Biochemist: The target is the Cyanovirin-N domain-containing protein from Rhypophila decipiens: MHFAAAATAAIVLMARSALASPVASPSSSVPTVAPTSVMLGEILSEAESAAKDAELAAAGVAVDESVLAFSAGDAEGSLDKRSYLGTCGSCGIATVNGEYALECRCRNSAGAVDWTRIVLNRCLANANGQLDWRRNGGFQGSCSSYVLEGNRNFQSKCRNNAGATNWAWAKNLEERIHNWNGVLGCDV

The starting nanobody binder is: QVQLQESGGGLVQAGGSLRLSCAASGRTDGIYSDGWFRQAPGKEREFVAAISVSDGSTNYADSVKGRFTISRDNAKNTVYLQMNSLKPEDTAVYYCAAQEEVTEYSPSYYWGQGTQVTVSS

Co-folded model of the target and the binder:
């Protein structure tokens, strides 16, 4: 190792420390305000985010860079509700502690892009073999498996009151799941 | 082999009503739900309403609750969509669908050809 490279490596390490400054993180410095009817999800930790990125890379899936070129058009500092289909990328269903979650890389009003998720049990119930919006509905207590089409049309195989288990009709997640200033949330 | 045919589409003024029909032939005992979807120009097809074969329970998209009613006439093997208080944003091609479980791992749909509904302001 050449001496100049060692000095450069130290500068790089200090720069990474400065970039990791905890109070200056744009994605965490803008508080998310939503109506009380909205069940907010969470922003993934750095470790979880790195694992997600590694998982996509291993599957040969390109990271959607379009969300990183965000223009701060509503940089007036006001939080807003946005369609996640237009302001998030790399959306899919993940299983978190046995529960299905919608996970996306979402842009906030400050232009930061972070992984966020909303656990669908917090948003959906099984109503006689069909999916319905309900706060903490816990649909997975009597539904299993899933299909997600077009990043919005969610289906699960659900037990009805007669005891039969069949695929529910598609629930359009965009009806009530939105990007709340970088955090996915459902209005239930 | 299930075949579905929609009828009843047309042009209507905002605030008006239409009733769509979906006649089915070749229906199997494996069909457990019938429904309506719609597709507006430039948009993806979206769910509108469904009705369960076993007990007639219904489910609606938020955008149509209180305005649309799905029903079924088992003797005629026909599903209806009564659309009231129509809005320009209801303009779309409306498809009836029937859902059958062909595999345990994914849903299967039979689709009609579609009927145009146009709501003018």
């Amino acid at each position: 190792m050449h001496f100049a490279a060692a000095a450069t490596a130290a500068i790089v390490l200090m720069a990474r420390s400065a970039l990791a400054s905890p109070v200056a993180s744009p994605s965490s410095s803008v508080p998310t305000v939503a109506p009380t009817s909205v069940m907010l999800g969470e922003i993934l930790s750095e470790a979880e985010s790195a694992a997600k990125d590694a998982e996509l890379a291993a599957a040969g899936v390109a990271v959607d860079e379009s969300v990183l070129a965000f223009s701060a058009g509503d940089a007036e500092g006001s939080l807003d509700k946005r369609s996640y289909l237009g302001t998030c990328g790399s959306c899919g269903i993940a299983t978190v502690n046995g529960e299905y979650a919608l996970e996306c890389r979402c842009r906030n009003s400050a232009g930061a892009v972070d992984w966020t998720r909303i656990v669908l049990n917090r948003c959906l119930a099984n109503a006689n073999g069909q999916l319905d919006w309900r706060r903490n509905g816990g649909f997975q207590g009597s539904c299993s498996s899933y299909v997600l089409e077009g990043n919005r049309n969610f289906q699960s195989k659900c037990r009805n009151n007669a005891g039969a288990t069949n695929w529910a009709w598609a629930k359009n997640l965009e009806e009530r799941i939105h990007n709340w200033n970088g955090v996915l949330g459902c209005d239930v | 082999q299930v075949q579905l045919q929609e009828s009843g589409g047309g042009l209507v003024q905002a605030g008006g009503s239409l009733r769509l029909s979906c006649a089915a032939s070749g229906r199997t005992d494996g069909i457990y739900s019938d429904g309506w979807f719609r597709q507006a120009p430039g948009k993806e097809r979206e769910f509108v309403a469904a009705i369960s074969v076993s007990d007639g329970s219904t489910n609606y998209a938020d955008s149509v609750k209180g305005r649309f009613t799905i029903s079924r006439d088992n003797a005629k093997n026909t599903v209806y969509l009564q659309m009231n208080s129509l809005k320009p944003e209801d303009t779309a091609v409306y498809y009836c669908a029937a859902q059958e479980e062909v595999t345990e791992y994914s849903p299967s749909y039979y689709w009609g050809q579609g009927t145009q509904v146009t709501v003018s302001s």

Structural biologist: All structures and binding changes here are computational predictions, not measurements.

Biochemist: The first round mutates the binder with E101→L + Y109→W. E101 forms a salt bridge with target K157, while Y109 hydrogen-bonds to target Q155 and rests against target W169. Does the pair raise binding?

Structural biologist: It doesn't; it lowers predicted binding sharply. No reliable binding geometry emerges, so neither mutation can be singled out. The starting design remains the parent, our best so far.

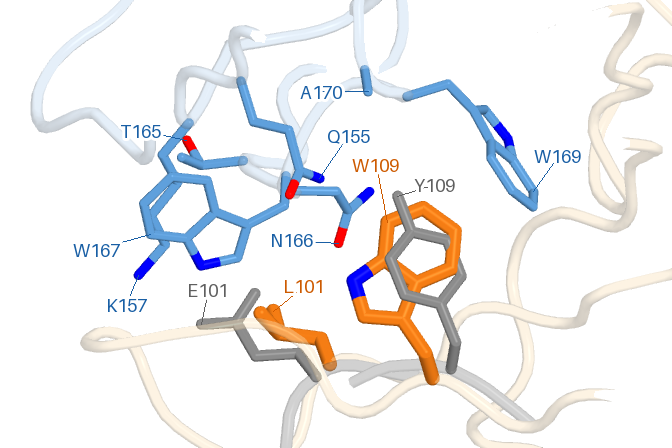
Binder E101→L + Y109→W near target Q155, K157 and W169, with old side chains gray, new ones orange and target residues blue. Here and below, any dashes link polar atoms that lie close in one sampled model; a bond that most other predictions lack is treated as absent in the text.

Biochemist: G35→N + Y109→K replaces that same tyrosine and a CDR1 glycine that grazes target W169. Would it bind better or worse than the parent?

Structural biologist: Worse, by prediction, and its placement is uncertain. Lysine may be a poor substitute for a ring beside target W169, though the asparagine could also contribute.

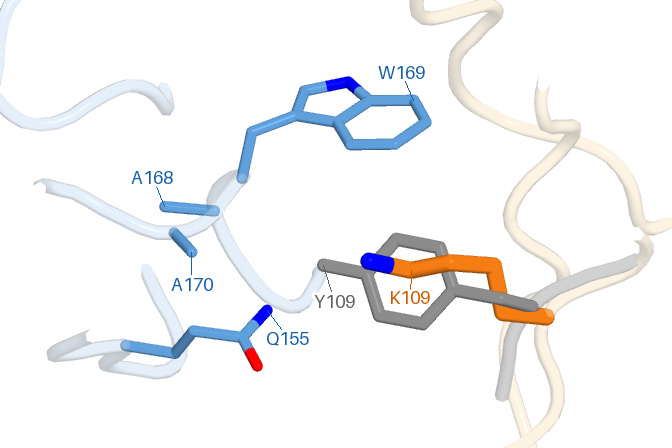
Binder Y109→K, overlaid on the parent's pose, near target Q155 and W169.

Biochemist: In CDR3, S106 brushes target W167, and P107 sits against target Q155 and W167. How does affinity change with S106→L + P107→F?

Structural biologist: Predicted affinity falls steeply, with no dependable structure to inspect. The larger side chains may crowd target W167, or losing proline may loosen the loop.

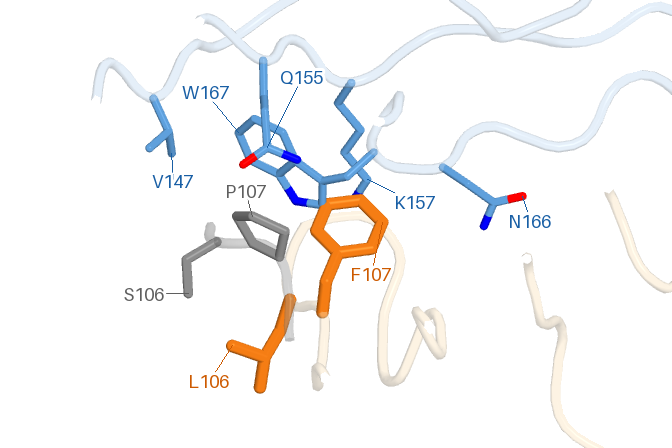
Binder S106→L + P107→F, overlaid on the parent's pose, near target Q155 and W167.

Biochemist: Suppose G35→P + P107→I replaces the glycine near target W169 and the proline against target Q155 and W167. What happens to binding?

Structural biologist: It is expected to weaken greatly. The new contacts are uncertain, but both mutations alter backbone freedom and could distort the binding surface.

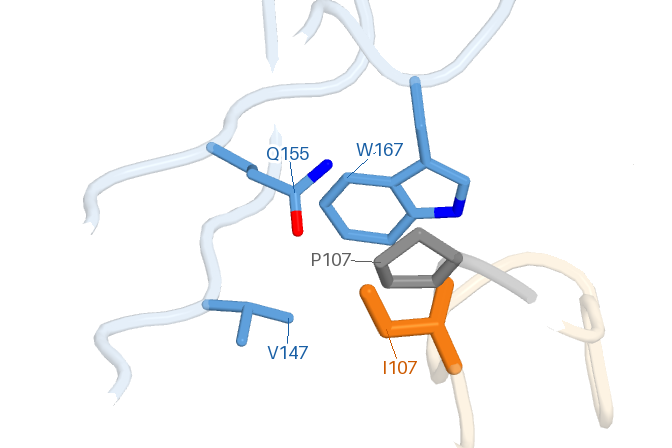
Binder P107→I beside target V147, Q155 and W167.

Biochemist: V102→D changes a CDR3 residue with no persistent target contact. Is it likely to hurt the interaction?

Structural biologist: No, it is predicted to help greatly, and this becomes the parent. The aspartate has no lasting partner either, and binder E101 loses its salt bridge to target K157. The contacts don't explain the gain, but that bridge appears dispensable.

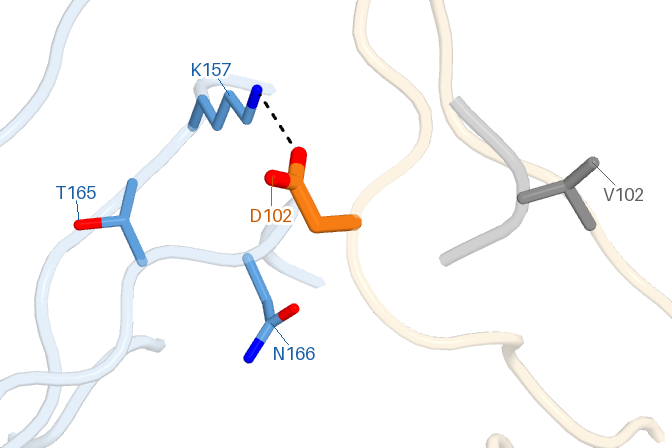
Binder V102→D near target K157, T165 and N166, with the earlier binder overlaid on the new pose.

Biochemist: Binder Y32 contacts target N166 and hydrogen-bonds to the backbone of target W167; binder A97 lies against target W169. Does Y32→L + A97→R raise binding?

Structural biologist: No, computed binding drops heavily, and the binder can't be placed with confidence. Leucine lacks tyrosine's hydroxyl, and arginine may be too bulky for the alanine's space.

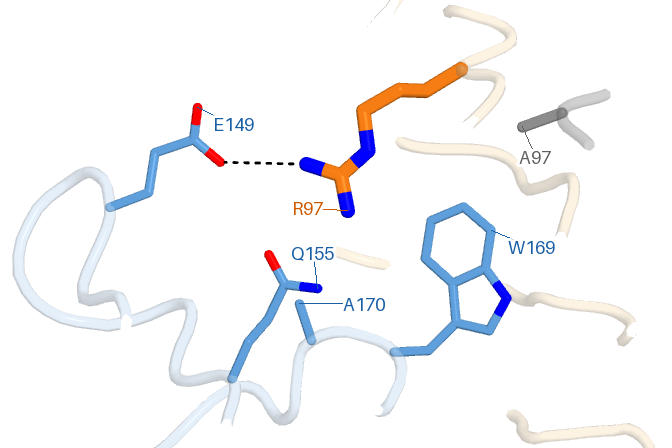
Binder A97→R near target E149, Q155 and W169.

Biochemist: Binder D34 only skims target W169, and S52 in CDR2 has no regular partner. Would D34→M + S52→R bind better or worse than the parent?

Structural biologist: Better, the prediction says, and both carry forward. Binder M34 still only skims the tryptophan, but R52 hydrogen-bonds to the side chain and backbone of target N128. Binder Y32 also trades its bond to target W167 for one to target N160. Arginine's reach and hydrogen-bond donors plausibly help, though its effect isn't separated from the methionine's.

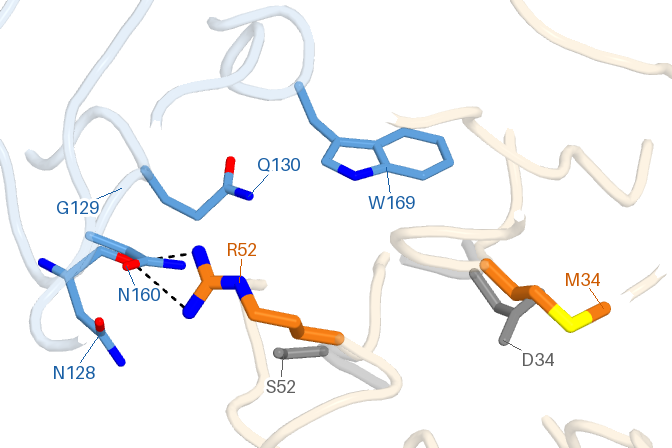
Binder D34→M + S52→R with target N128, N160 and W169.

Biochemist: G35→R + R52→E changes the glycine by target W169 and the arginine bonded to target N128. What does affinity do?

Structural biologist: Predicted affinity plunges, leaving no trustworthy arrangement. Glutamate cannot donate hydrogen bonds as arginine does, and binder position 35 may lack room for a long side chain.

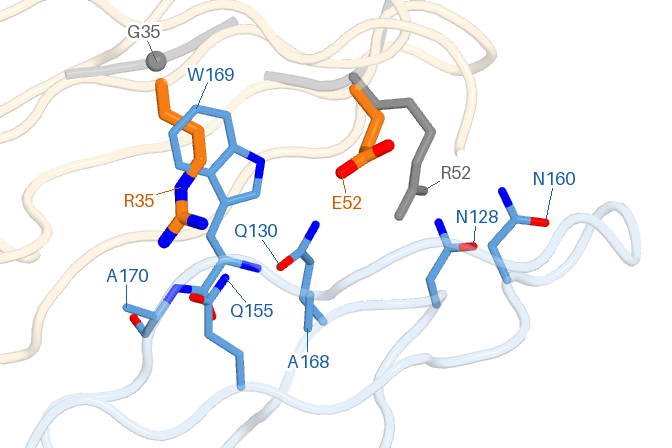
Binder G35→R + R52→E, overlaid on the parent's pose, near target N128 and W169.

Biochemist: Binder S33 leans on target W169 and hydrogen-bonds to it, while G35 hardly reaches it. What would S33→P + G35→A do?

Structural biologist: Modelled binding weakens. Both new residues contact target W169, but the hydrogen bond goes. Binder Y32 also loses target N160 and N166, and binder E44 loses a backbone hydrogen bond with target R152. The added packing may come at the cost of nudging CDR1 out of position.

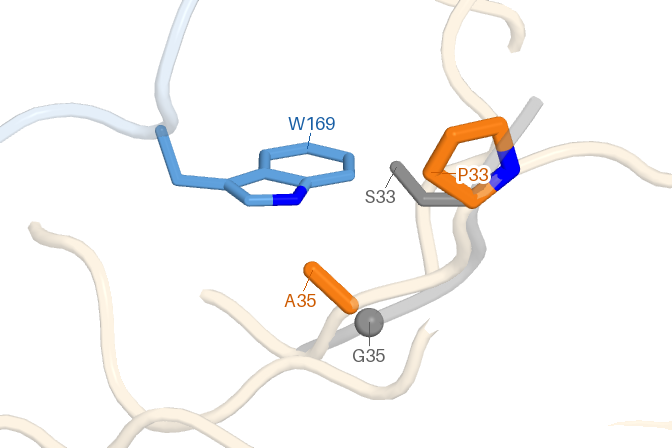
Binder S33→P + G35→A beside target W169.

Biochemist: G35→T + R52→K again changes the glycine near target W169 and the arginine holding target N128. Is that likely to hurt?

Structural biologist: Yes, the predicted loss is large, and the docking is unreliable. Lysine keeps the charge but lacks arginine's forked hydrogen-bonding group, while branched threonine may crowd target W169. Either could be responsible.

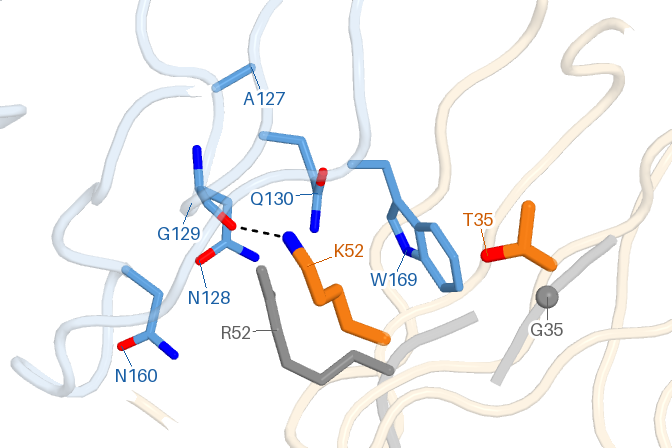
Binder G35→T + R52→K near target N128, Q130 and W169.

Biochemist: Binder A50 meets target W169, and P107 nestles against target V147, Q155 and W167. Does A50→Y + P107→L raise binding?

Structural biologist: It doesn't; predicted binding is far lower, without a convincing complex. Both mutations add bulk where the surfaces already meet, which may prevent a close fit.

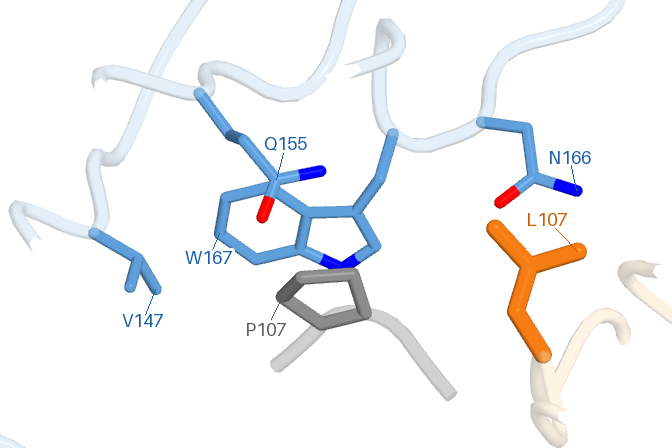
Binder P107→L, overlaid on the parent's pose, near target V147, Q155 and W167.

Biochemist: S33→G + T103→S replaces the serine that contacts and hydrogen-bonds to target W169, and a threonine lightly touching target W167. Better or worse than the parent?

Structural biologist: Better in the prediction, so it becomes the parent. Binder G33 retains only a glancing contact with target W169, while S103 hydrogen-bonds through its own backbone to target W167. Smaller residues may let the loops settle closer, though neither mutation is tested alone.

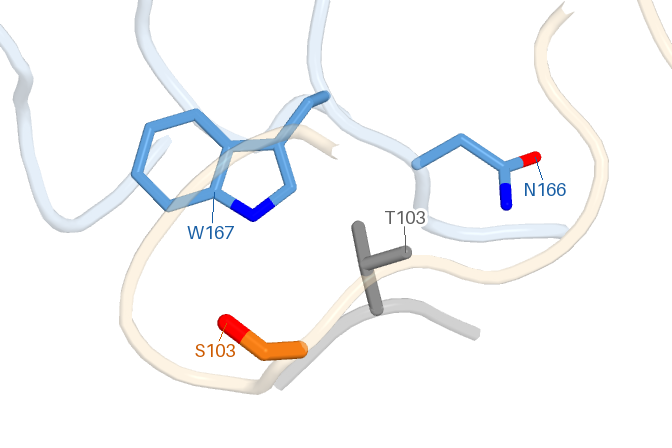
Binder T103→S beside target N166 and W167.

Biochemist: Y109→H changes only the tyrosine that bonds to target Q155 and lies against target W169. How does affinity respond?

Structural biologist: Predicted affinity falls. Histidine keeps the contact with target W169 but loses the bond to Q155, probably because it cannot reach as far as tyrosine's hydroxyl. A ring alone seems insufficient here.

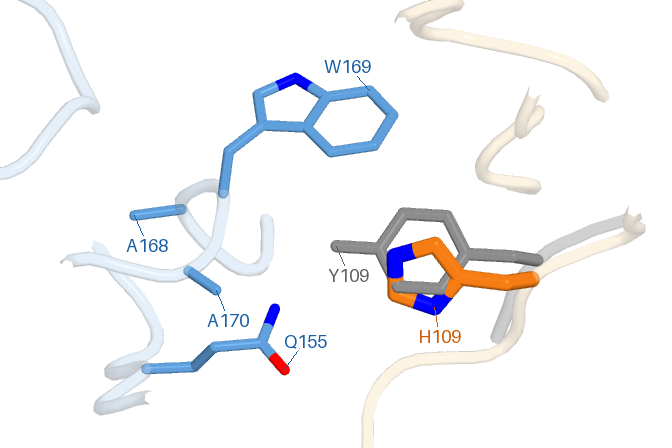
Binder Y109→H beside target Q155 and W169.

Biochemist: Binder G30 makes no consistent contact, and Y105 just brushes target V147 and W167. Suppose G30→S + Y105→T is introduced. What happens?

Structural biologist: Predicted binding hardly changes, and the parent stays. Binder S30 finds no stable partner and T105 grazes only target W167, suggesting that both positions are peripheral.

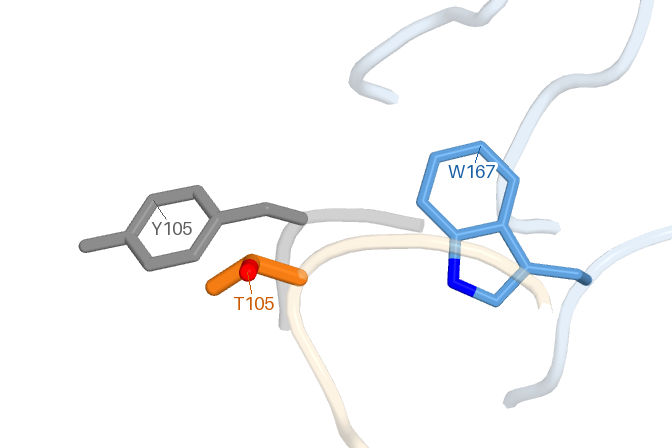
Binder Y105→T beside target W167.

Biochemist: Binder D102 now lightly touches target N166, and S103 has its backbone bond to target W167. Is D102→W + S103→I likely to hurt?

Structural biologist: Yes, it is predicted to hurt badly. The binder shifts: W102 grazes target D132, I103 has no lasting contact, and E44 loses its salt bridge to target R152. This stretch of CDR3 may not accommodate two bulky hydrophobic residues in its former position.

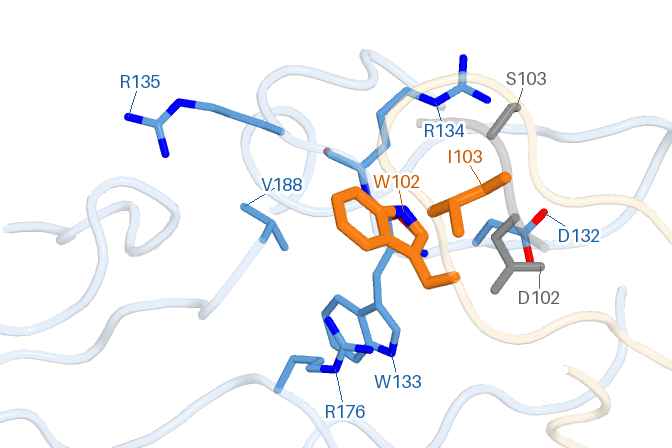
Binder D102→W + S103→I with target D132, W133 and R176, the earlier binder overlaid on the new pose.

Biochemist: Binder G33 skims target W169, while R52 lies along target N128 and hydrogen-bonds to it. Does G33→W + R52→Q raise binding?

Structural biologist: No, computed binding is much lower. Binder W33 presses against target W169, but F37 and A97 lose that contact, and binder N59 switches from target Q130 to W169. Binder Q52 only brushes target N128, Q130 and N160. The new ring may disrupt the existing pocket, compounding the lost hydrogen bonds.

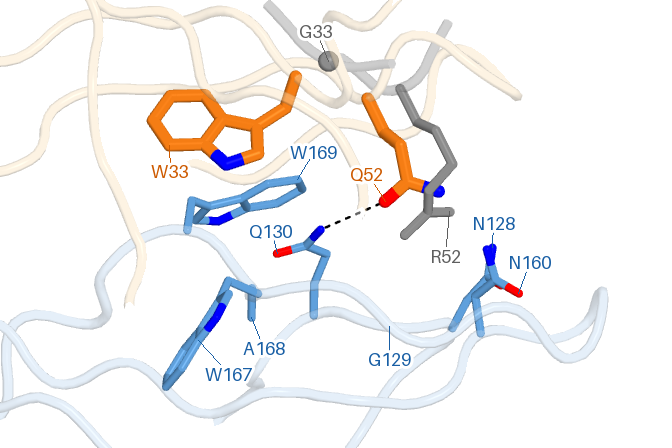
Binder G33→W + R52→Q near target N128, Q130, N160 and W169.

Biochemist: G35→Y + D55→T replaces the glycine bordering target W169 and an aspartate hydrogen-bonded to target N128. Would it bind better or worse than the parent?

Structural biologist: Far worse, by prediction, with its position unresolved. Tyrosine may take space that target W169 needs, and threonine may fail to replace the aspartate's bond.

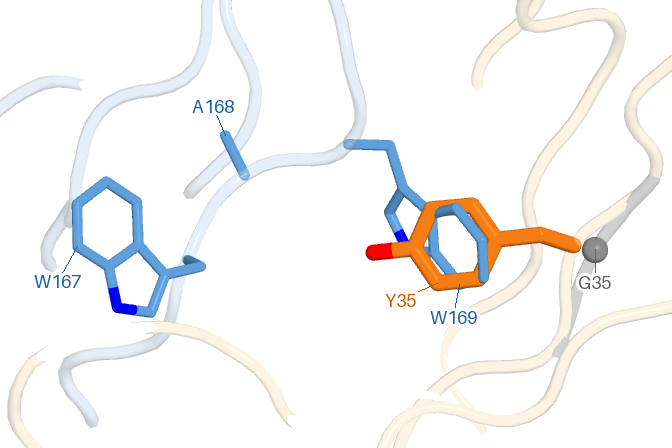
Binder G35→Y, overlaid on the parent's pose, near target W167, A168 and W169.

Biochemist: Which design is best overall?

Structural biologist: The one carrying S33→G + D34→M + S52→R + V102→D + T103→S, predicted to bind far better than the start: QVQLQESGGGLVQAGGSLRLSCAASGRTDGIYGMGWFRQAPGKEREFVAAIRVSDGSTNYADSVKGRFTISRDNAKNTVYLQMNSLKPEDTAVYYCAAQEEDSEYSPSYYWGQGTQVTVSS

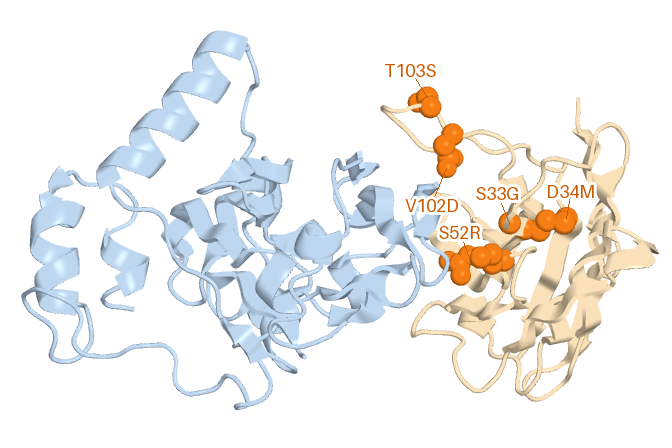
The final complex, with the target pale blue, the binder pale orange and side chains that differ from the start as orange spheres.

Biochemist: What does this target want from a binder?

Structural biologist: The predictions favor a pocket for target W169, lined by binder F37, F47, A50, A97, Q99 and Y109. Aromatic residues supply walls, and small ones appear to leave room. Tyrosine suits binder position 109 because it also reaches target Q155, an inference supported by the lone histidine mutation.

Nearby, they favor binder P107 against target Q155 and W167, with binder Q99 and the S103 backbone hydrogen-bonding to that tryptophan. Binder R52 and D55 provide polar partners for target N128, while the acidic framework residues E44 and D62 pair with target R152 and R176. Aspartate at binder position 102 gives the only gain traced to a single mutation, despite making little contact.

They disfavor added bulk around the target's W167 and W169. Every variant replacing binder G35, R52 or P107, or enlarging A50 or A97, fares worse, although each also carries a second mutation. Overall, the predictions favor keeping the tryptophan pocket open and adding hydrogen bonds around its edge.